# Design review: a minibinder against a Desulfobacterales toluene tolerance protein

Target, a toluene tolerance protein from Desulfobacterales: MLLGFSAVLAETRPPMQTVKERIDQIITVLNDPQYHAPAKKEAQRDKIWEIASPMFDFMEISRRTVGSNWEKFTEEEKERFTAIFTRFLGNSYIDKMQGEYHNEQIVYVKELVREPQALVQTRLVREGAGMPIDYRMKLEDGEWKIYDILVENGVSIVQNYRVQFQSILQKEPPSHLIKRLEDKLKA

Starting design, a 67-residue minibinder: DFAKKFASNPKIIKELESILEKYGDDPLVQSILFFLSPQQIFDDDKAKNEFAKRLIKVLKRIIKRQQ

The predicted pose of the binder on its target:
Amino acid sequence: MLLGFSAVLAETRPPMQTVKERIDQIITVLNDPQYHAPAKKEAQRDKIWEIASPMFDFMEISRRTVGSNWEKFTEEEKERFTAIFTRFLGNSYIDKMQGEYHNEQIVYVKELVREPQALVQTRLVREGAGMPIDYRMKLEDGEWKIYDILVENGVSIVQNYRVQFQSILQKEPPSHLIKRLEDKLKA
Amino acid sequence: DFAKKFASNPKIIKELESILEKYGDDPLVQSILFFLSPQQIFDDDKAKNEFAKRLIKVLKRIIKRQQ
């Protein structure tokens, strides 16, 4: 038993397996009839977030999204921005999944691993049409975590946010960007 | 109406409305709108119009690829 346990601890799950397990669980929750009543949608959102959030390195996403201006943030500002931006991302995409999921299938195409980085390539298939969705991942503390998502031939989610944030940060300090995001969330 | 969420320039609104009127039911267009529409965070005119231009560019590329 000790040898089996040690072997399990030494093995890092492949990036694709990590992504597939979490996405399949999210799809299962989206299809689960227990959540289809309107009164159950908050519980469904919480469940999807519980499954999805460990997939991501939100501090790394935030750092890459802010770009070189990250050095202007205090440590408290980095934590607050990450928390607010994480809530914004979660709220925005989970709400859309709940409203717009229509039995799409995920095809897991391949993974390209160049440690400590990887790219997991998938296709989102609906009614025979497929859209490439690729996950940029980094190995940290024995776990593969997503730090960017690329849709349709390399359109980076992080890069699109970065353009907007850098435009604001040219004219305003980090505290003002954080306040704008807080106001958007009304938190 | 949907296009006005993403743009304030009348020419950009008209272009986006034209694409969505003709192709809005296309599954790939719907998927792109799903992934990209939450990225429009800020609602000043410059930010909206720049985002809308990027969205239109991506949508046109997908539509062209299917032809």

In the starting model, binder helix 3 lay across target strand residues, including R126 and M131, and reached the target helix bearing Y93 and K96. The following binder loop placed I41 and F42 among the target's hydrophobic F88, Y161, F165, I168 and L181. Arginines in binder helix 4 made polar contacts with target E152 and N160.

All structures and effects described here were computed, and none was confirmed by experiment.

## 1. L28→N

Binder L28, in helix 3, rested against target A129, G130 and M131. Its replacement with asparagine was predicted to be neutral. N28 only grazed target G130 and M131, while binder I32 gained contact with target V151. The leucine contacts may have been dispensable, and the starting design remained the current lead.

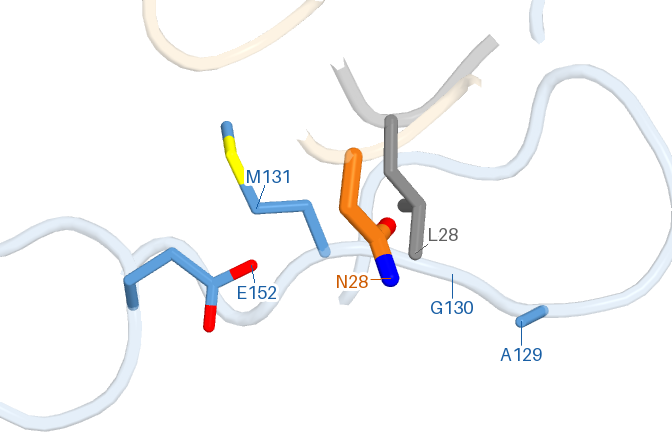
Binder L28→N near target A129, G130 and M131, with the old side chain gray, the new one orange and target residues blue. Dashes in these pictures mark polar contacts in a single prediction; the text goes by what most predictions agree on, which may be fewer bonds.

## 2. F34→Y

In helix 3, binder F34 touched target K96, M97 and E100. Predicted affinity held steady with tyrosine. Y34 kept target K96 and E100 but lost M97, suggesting that this partly charged patch accepted a hydroxyl without rewarding it.

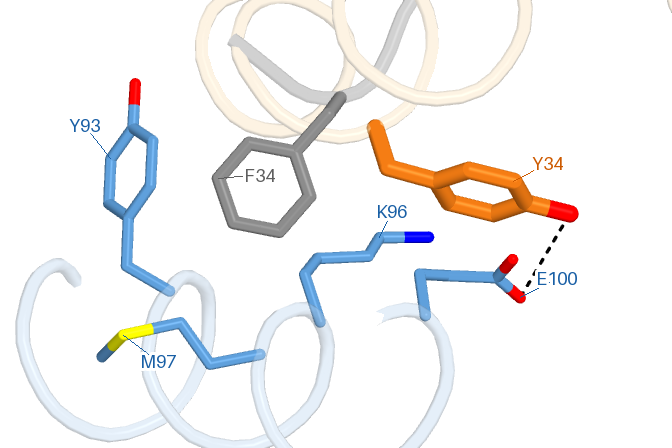
Binder F34→Y beside target Y93, K96, M97 and E100.

## 3. L33→F

Binder L33, also in helix 3, made only glancing contact with target K96. The phenylalanine mutant was predicted to bind about as tightly as the current lead. The ring likewise just brushed target K96, so its extra surface probably went unused. Binder Q39 lost a hydrogen bond to the backbone of target I157 at no evident cost.

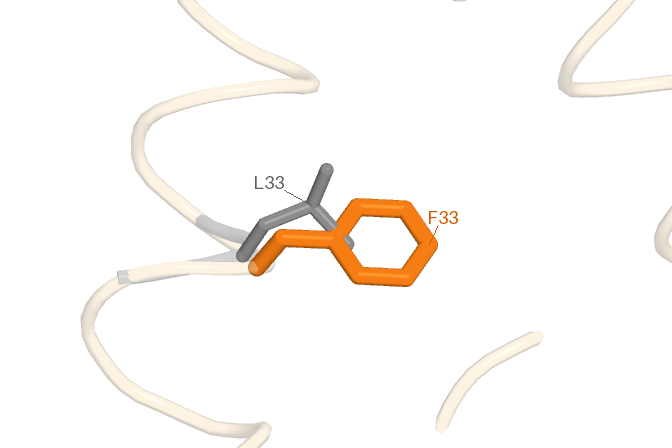
Binder L33→F, with no target residue near enough to be drawn.

## 4. R61→N

From helix 4, binder R61 hydrogen-bonded to the backbone of target E152. The predicted effect of asparagine was neutral. The shorter side chain made no lasting contact with the target, which implied that this bond contributed little.

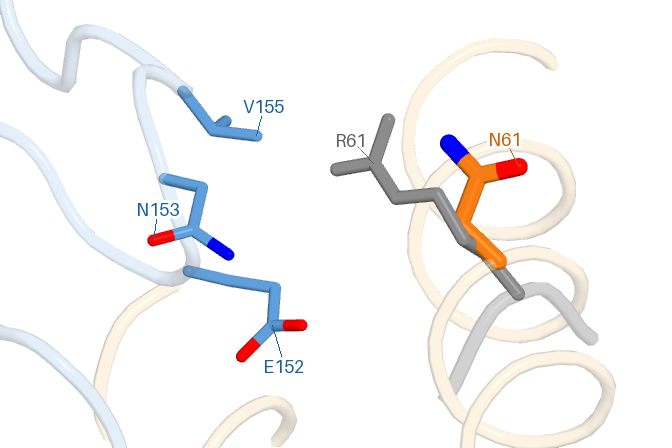
Binder R61→N near target E152, N153 and V155.

## 5. P27→V and F42→K

Binder P27, in helix 3, touched target R126 and E127, while the binder's loop residue F42 sat among target Q164, F165, I168, R180 and L181. With valine and lysine in their places, predicted affinity fell sharply. The mutant could not be placed reliably on the target, leaving no contacts to interpret. A charge in a hydrophobic pocket was a plausible cause, but this pair could not separate the two replacements.

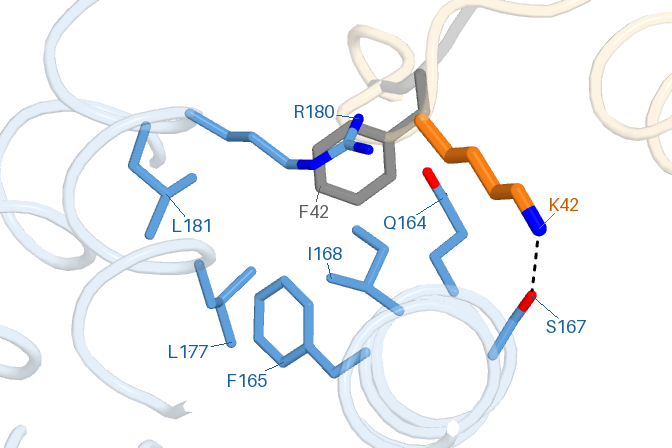
Binder F42→K with target F165, I168, L177, R180 and L181.

## 6. I32→L

Binder I32, in helix 3, lay against target M131 and E152. Leucine was predicted to be beneficial, and this mutant became the current lead. L32 retained only target M131, and no new contact explained the gain. One possibility was that leucine suited the helix better than the β-branched isoleucine.

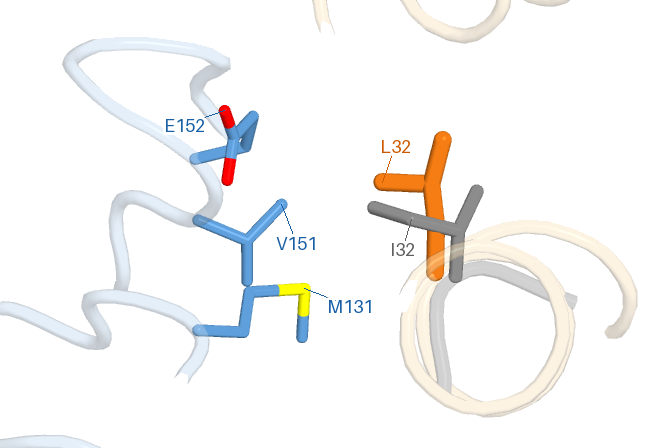
Binder I32→L beside target M131, V151 and E152.

## 7. F51→V

Binder F51, in helix 4, had no consistent contact with the target. The valine mutant was predicted to bind more tightly and was carried forward. V51 met target V163 and Q164, while binder L36 reached target V151 and binder E50 reached target V163. Removing the bulky ring may have let the binder settle closer to the target.

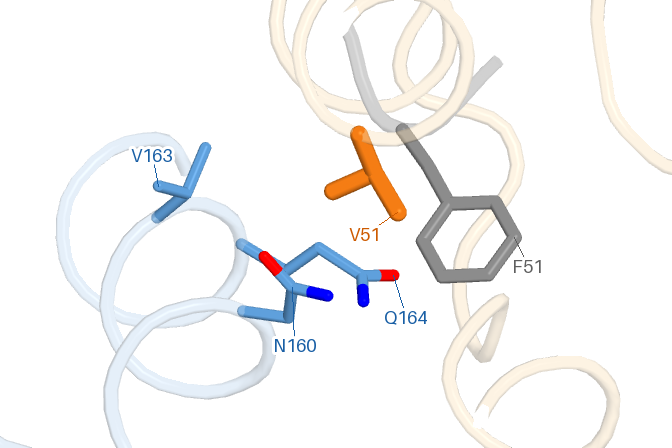
Binder F51→V near target N160, V163 and Q164.

## 8. Q39→L

Binder Q39, late in helix 3, touched target I157, N160 and Y161, hydrogen-bonding to N160 and the I157 backbone. Leucine left predicted affinity essentially unchanged. L39 lost both side-chain bonds but still touched target N160 and Y161 and kept its backbone bond to target Q164. A new bond from the binder's P38 backbone to target Y161 may have offset the losses.

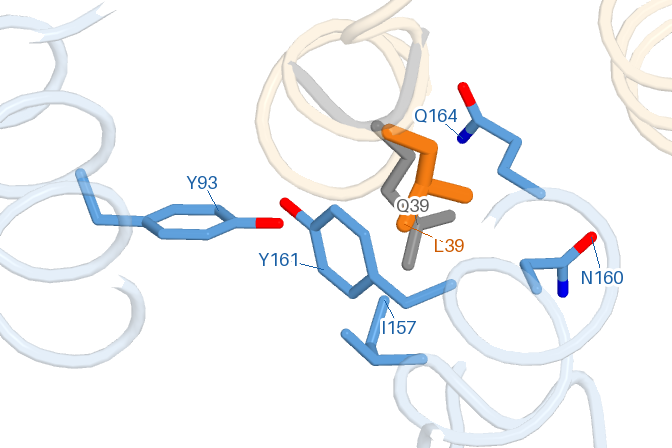
Binder Q39→L among target I157, N160, Y161 and Q164.

## 9. L32→A

In the current lead, binder L32 leaned on target M131. Predicted affinity rose with alanine, which was retained alongside V51. A32 scarcely reached target M131, but binder F34 gained target Y93 while losing target E100, and binder R65 bonded to the backbone of target G130. The progression from isoleucine through leucine to alanine suggested that helix preference or reduced crowding mattered more here than direct contact.

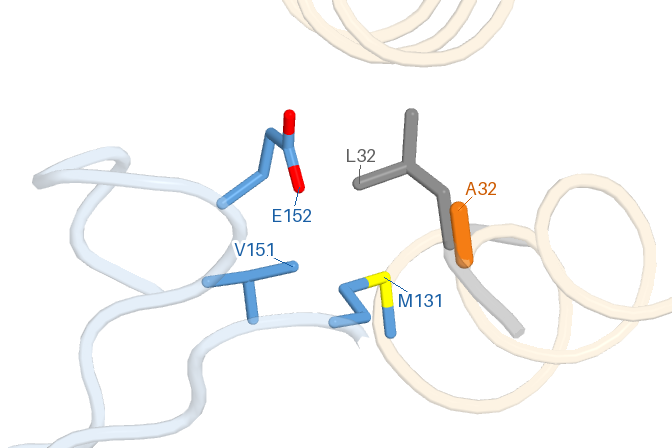
Binder L32→A beside target M131, V151 and E152.

## 10. S31→I

Binder S31, in helix 3, skimmed target L124, R126 and M131. Isoleucine was predicted neither to stabilize nor to destabilize the complex. It engaged those residues more fully, but binder F35 lost target M131, binder D44 lost its bond to target S167, and binder A47 lost target V163. The gains and losses may have cancelled.

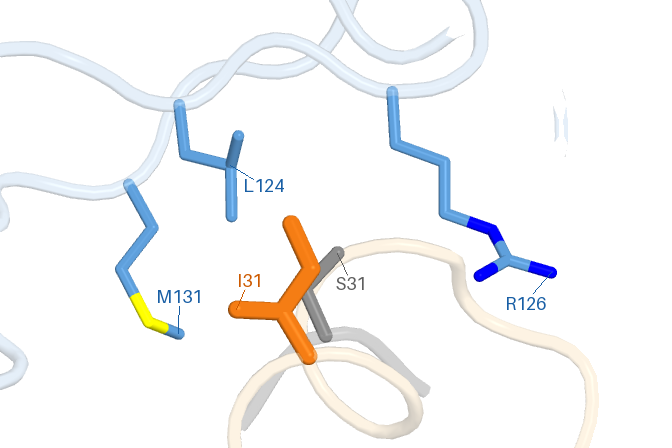
Binder S31→I with target L124, R126 and M131.

## 11. F34→W and F42→Y

Binder F34 touched target Y93, K96 and M97, and binder F42 was surrounded by target F165, I168, L177, R180, L181 and K184. Together, tryptophan and tyrosine were predicted to be deleterious. W34 kept its neighbours and added target E100, whereas Y42 lost the pocket and touched only target Q164. This pointed toward a poorly tolerated hydroxyl at binder position 42, although neither replacement was tested alone.

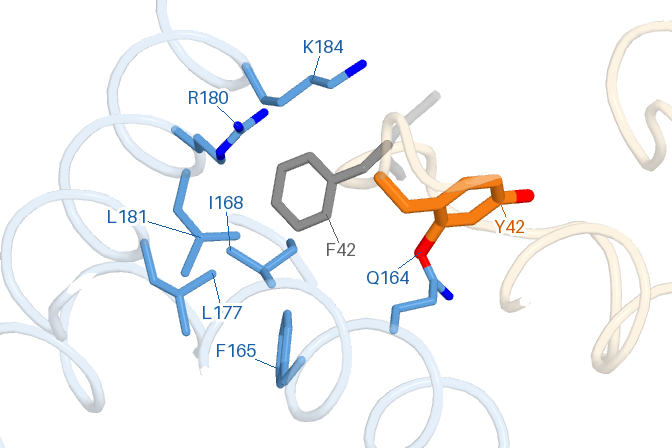
Binder F42→Y with target Q164, F165, I168, L177 and L181.

## 12. F34→M

Methionine replaced the ring of binder F34, which lay against target Y93, K96 and M97. The predicted effect was neutral. M34 touched target K96 and E100, and binder S31 gained a hydrogen bond to target E104. Taken with the tyrosine result, this suggested that the patch accepted several large side chains, aromatic or not.

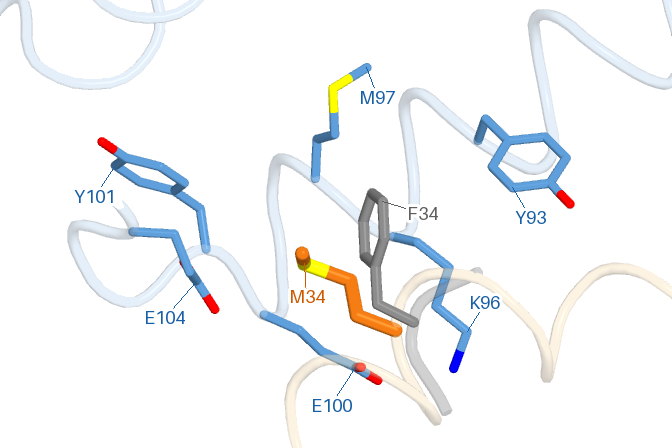
Binder F34→M near target Y93, K96, M97, E100 and E104.

## 13. V58→F

Binder V58, in helix 4, sat against target E152 and V155. Phenylalanine was predicted to destabilize the complex severely. F58 additionally reached target M131 and V151, but other contacts shifted: binder F34, I41 and A47 lost target Y93, K184 and V163, respectively. The ring may have acted as a wedge, adding local contact while disturbing the wider fit.

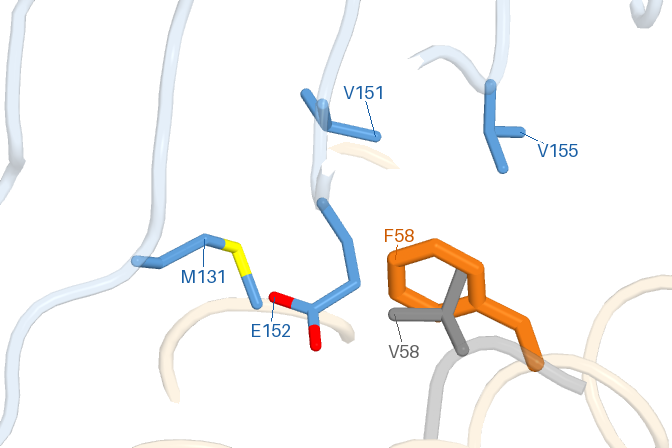
Binder V58→F among target M131, V151, E152 and V155.

## 14. R61→K

Binder R61 lay along target E152 and hydrogen-bonded to its backbone. With lysine, predicted affinity stayed about level. K61 preserved both interactions, although binder I62 lost contact with target E152. As asparagine had also been tolerated, this position appeared permissive.

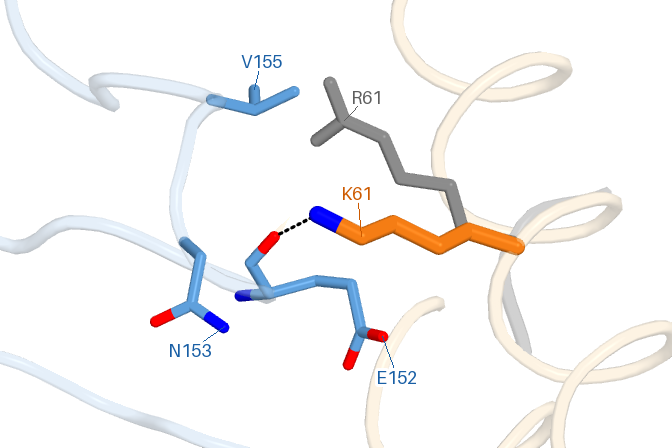
Binder R61→K near target E152, N153 and V155.

## 15. Q39→G and I41→V

Binder Q39 contacted target I157, N160 and Y161, while binder I41 reached from the loop to target F88, Y161, F165, L181 and K184. The predicted effect of shortening both, to glycine and valine, was positive, and the pair entered the current lead.

G39 kept only its backbone bond to target Q164. V41 lost target F165 and L181 but preserved its other contacts, including backbone bonds to target Q164 and K184. The binder's P38 backbone gained a bond to target Y161, though that had also appeared with the neutral Q39→L. Smaller side chains may have helped this segment seat itself, but neither replacement could be credited alone.

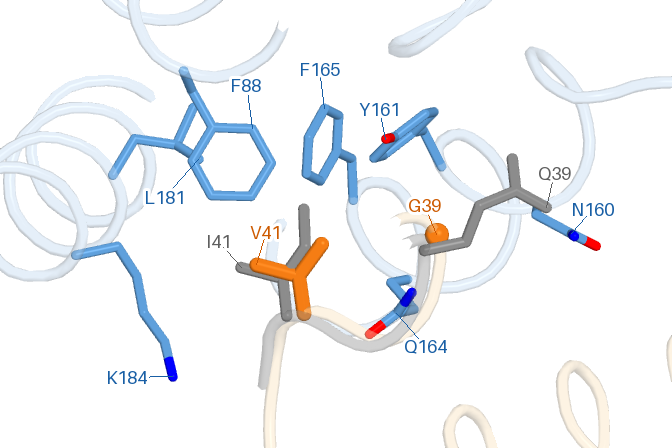
Binder Q39→G and I41→V with target F88, N160, Y161, Q164 and K184.

## 16. F42→K

Binder F42 filled the pocket lined by target F165, I168, L177, R180, L181 and K184. The lysine mutant was predicted to bind far more weakly. K42 found no stable partner, and the backbones of binder G39 and V41 lost their bonds to target Q164 and K184, respectively. A positive charge probably suited neither the hydrophobic lining nor its basic neighbours. This replacement could therefore have accounted for mutant 5, though the effect of P27→V remained unknown.

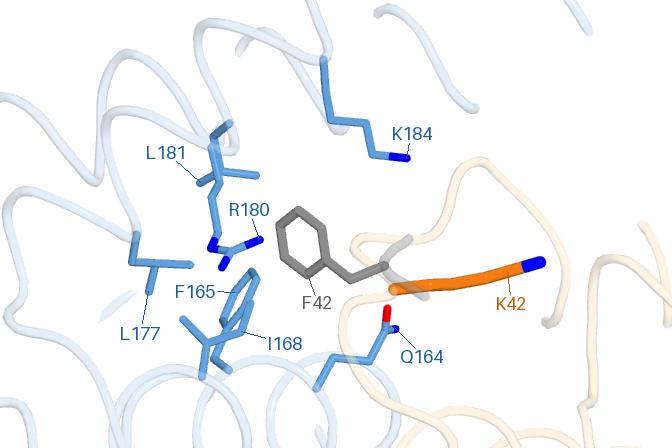
Binder F42→K with target F165, I168, L177, R180, L181 and K184.

## 17. Q30→N

Binder Q30, in helix 3, hydrogen-bonded to target R126. Asparagine was predicted to be neutral and was not retained. Shorter by one methylene, N30 lost the bond and only grazed target R126, so this interaction was probably minor.

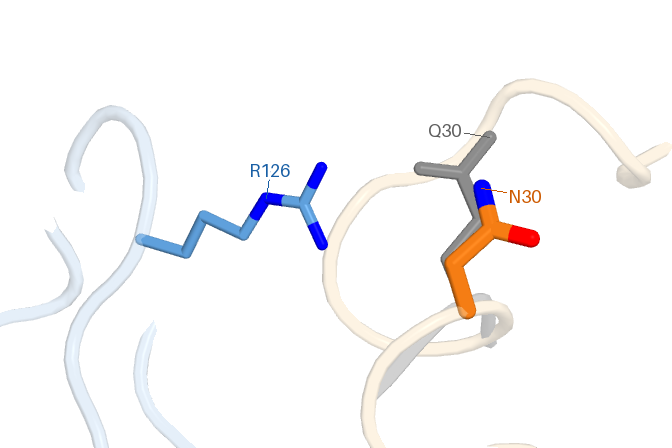
Binder Q30→N beside target R126.

## The final design and what the target favored

The best design overall was mutant 15: DFAKKFASNPKIIKELESILEKYGDDPLVQSALFFLSPGQVFDDDKAKNEVAKRLIKVLKRIIKRQQ

It carried I32→A, Q39→G, I41→V and F51→V, and was predicted to bind far more tightly than the starting design, with a confidently modelled interface.

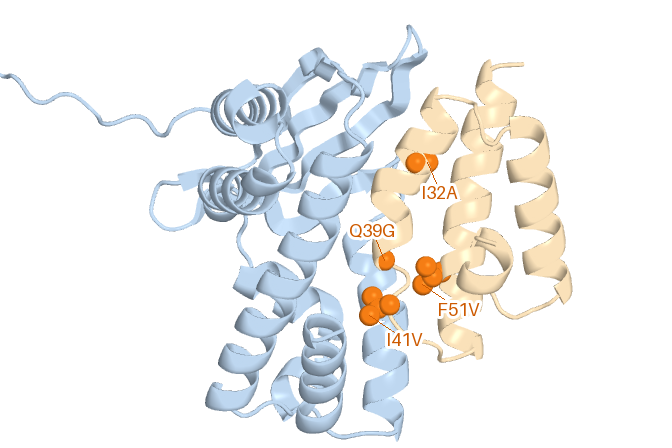
The final complex, with the target pale blue, the binder pale orange and side chains that differ from the start as orange spheres.

The predictions favored phenylalanine at binder position 42, in the hydrophobic pocket around target F165, I168, L177 and L181. Beside it, the compact binder pair G39 and V41 did well, and the backbone of this segment bonded to target Y161, Q164 and K184. Binder F35, against target M131, I133, V151 and I157, and binder R54, bonded to target S156 and N160, also lay in the interface but were never varied.

Elsewhere the predictions favored modest size: alanine at binder position 32 and valine at 51 and 58. Binder position 34 accepted phenylalanine, tyrosine or methionine, and the replacements tried at 28, 30, 31, 33 and 61 made little difference. The predictions argued most strongly against lysine at 42 and phenylalanine at 58, and also against combining W34 with Y42. Overall, they favored keeping the aromatic anchor and trimming selected side chains over adding bulk to gain contacts.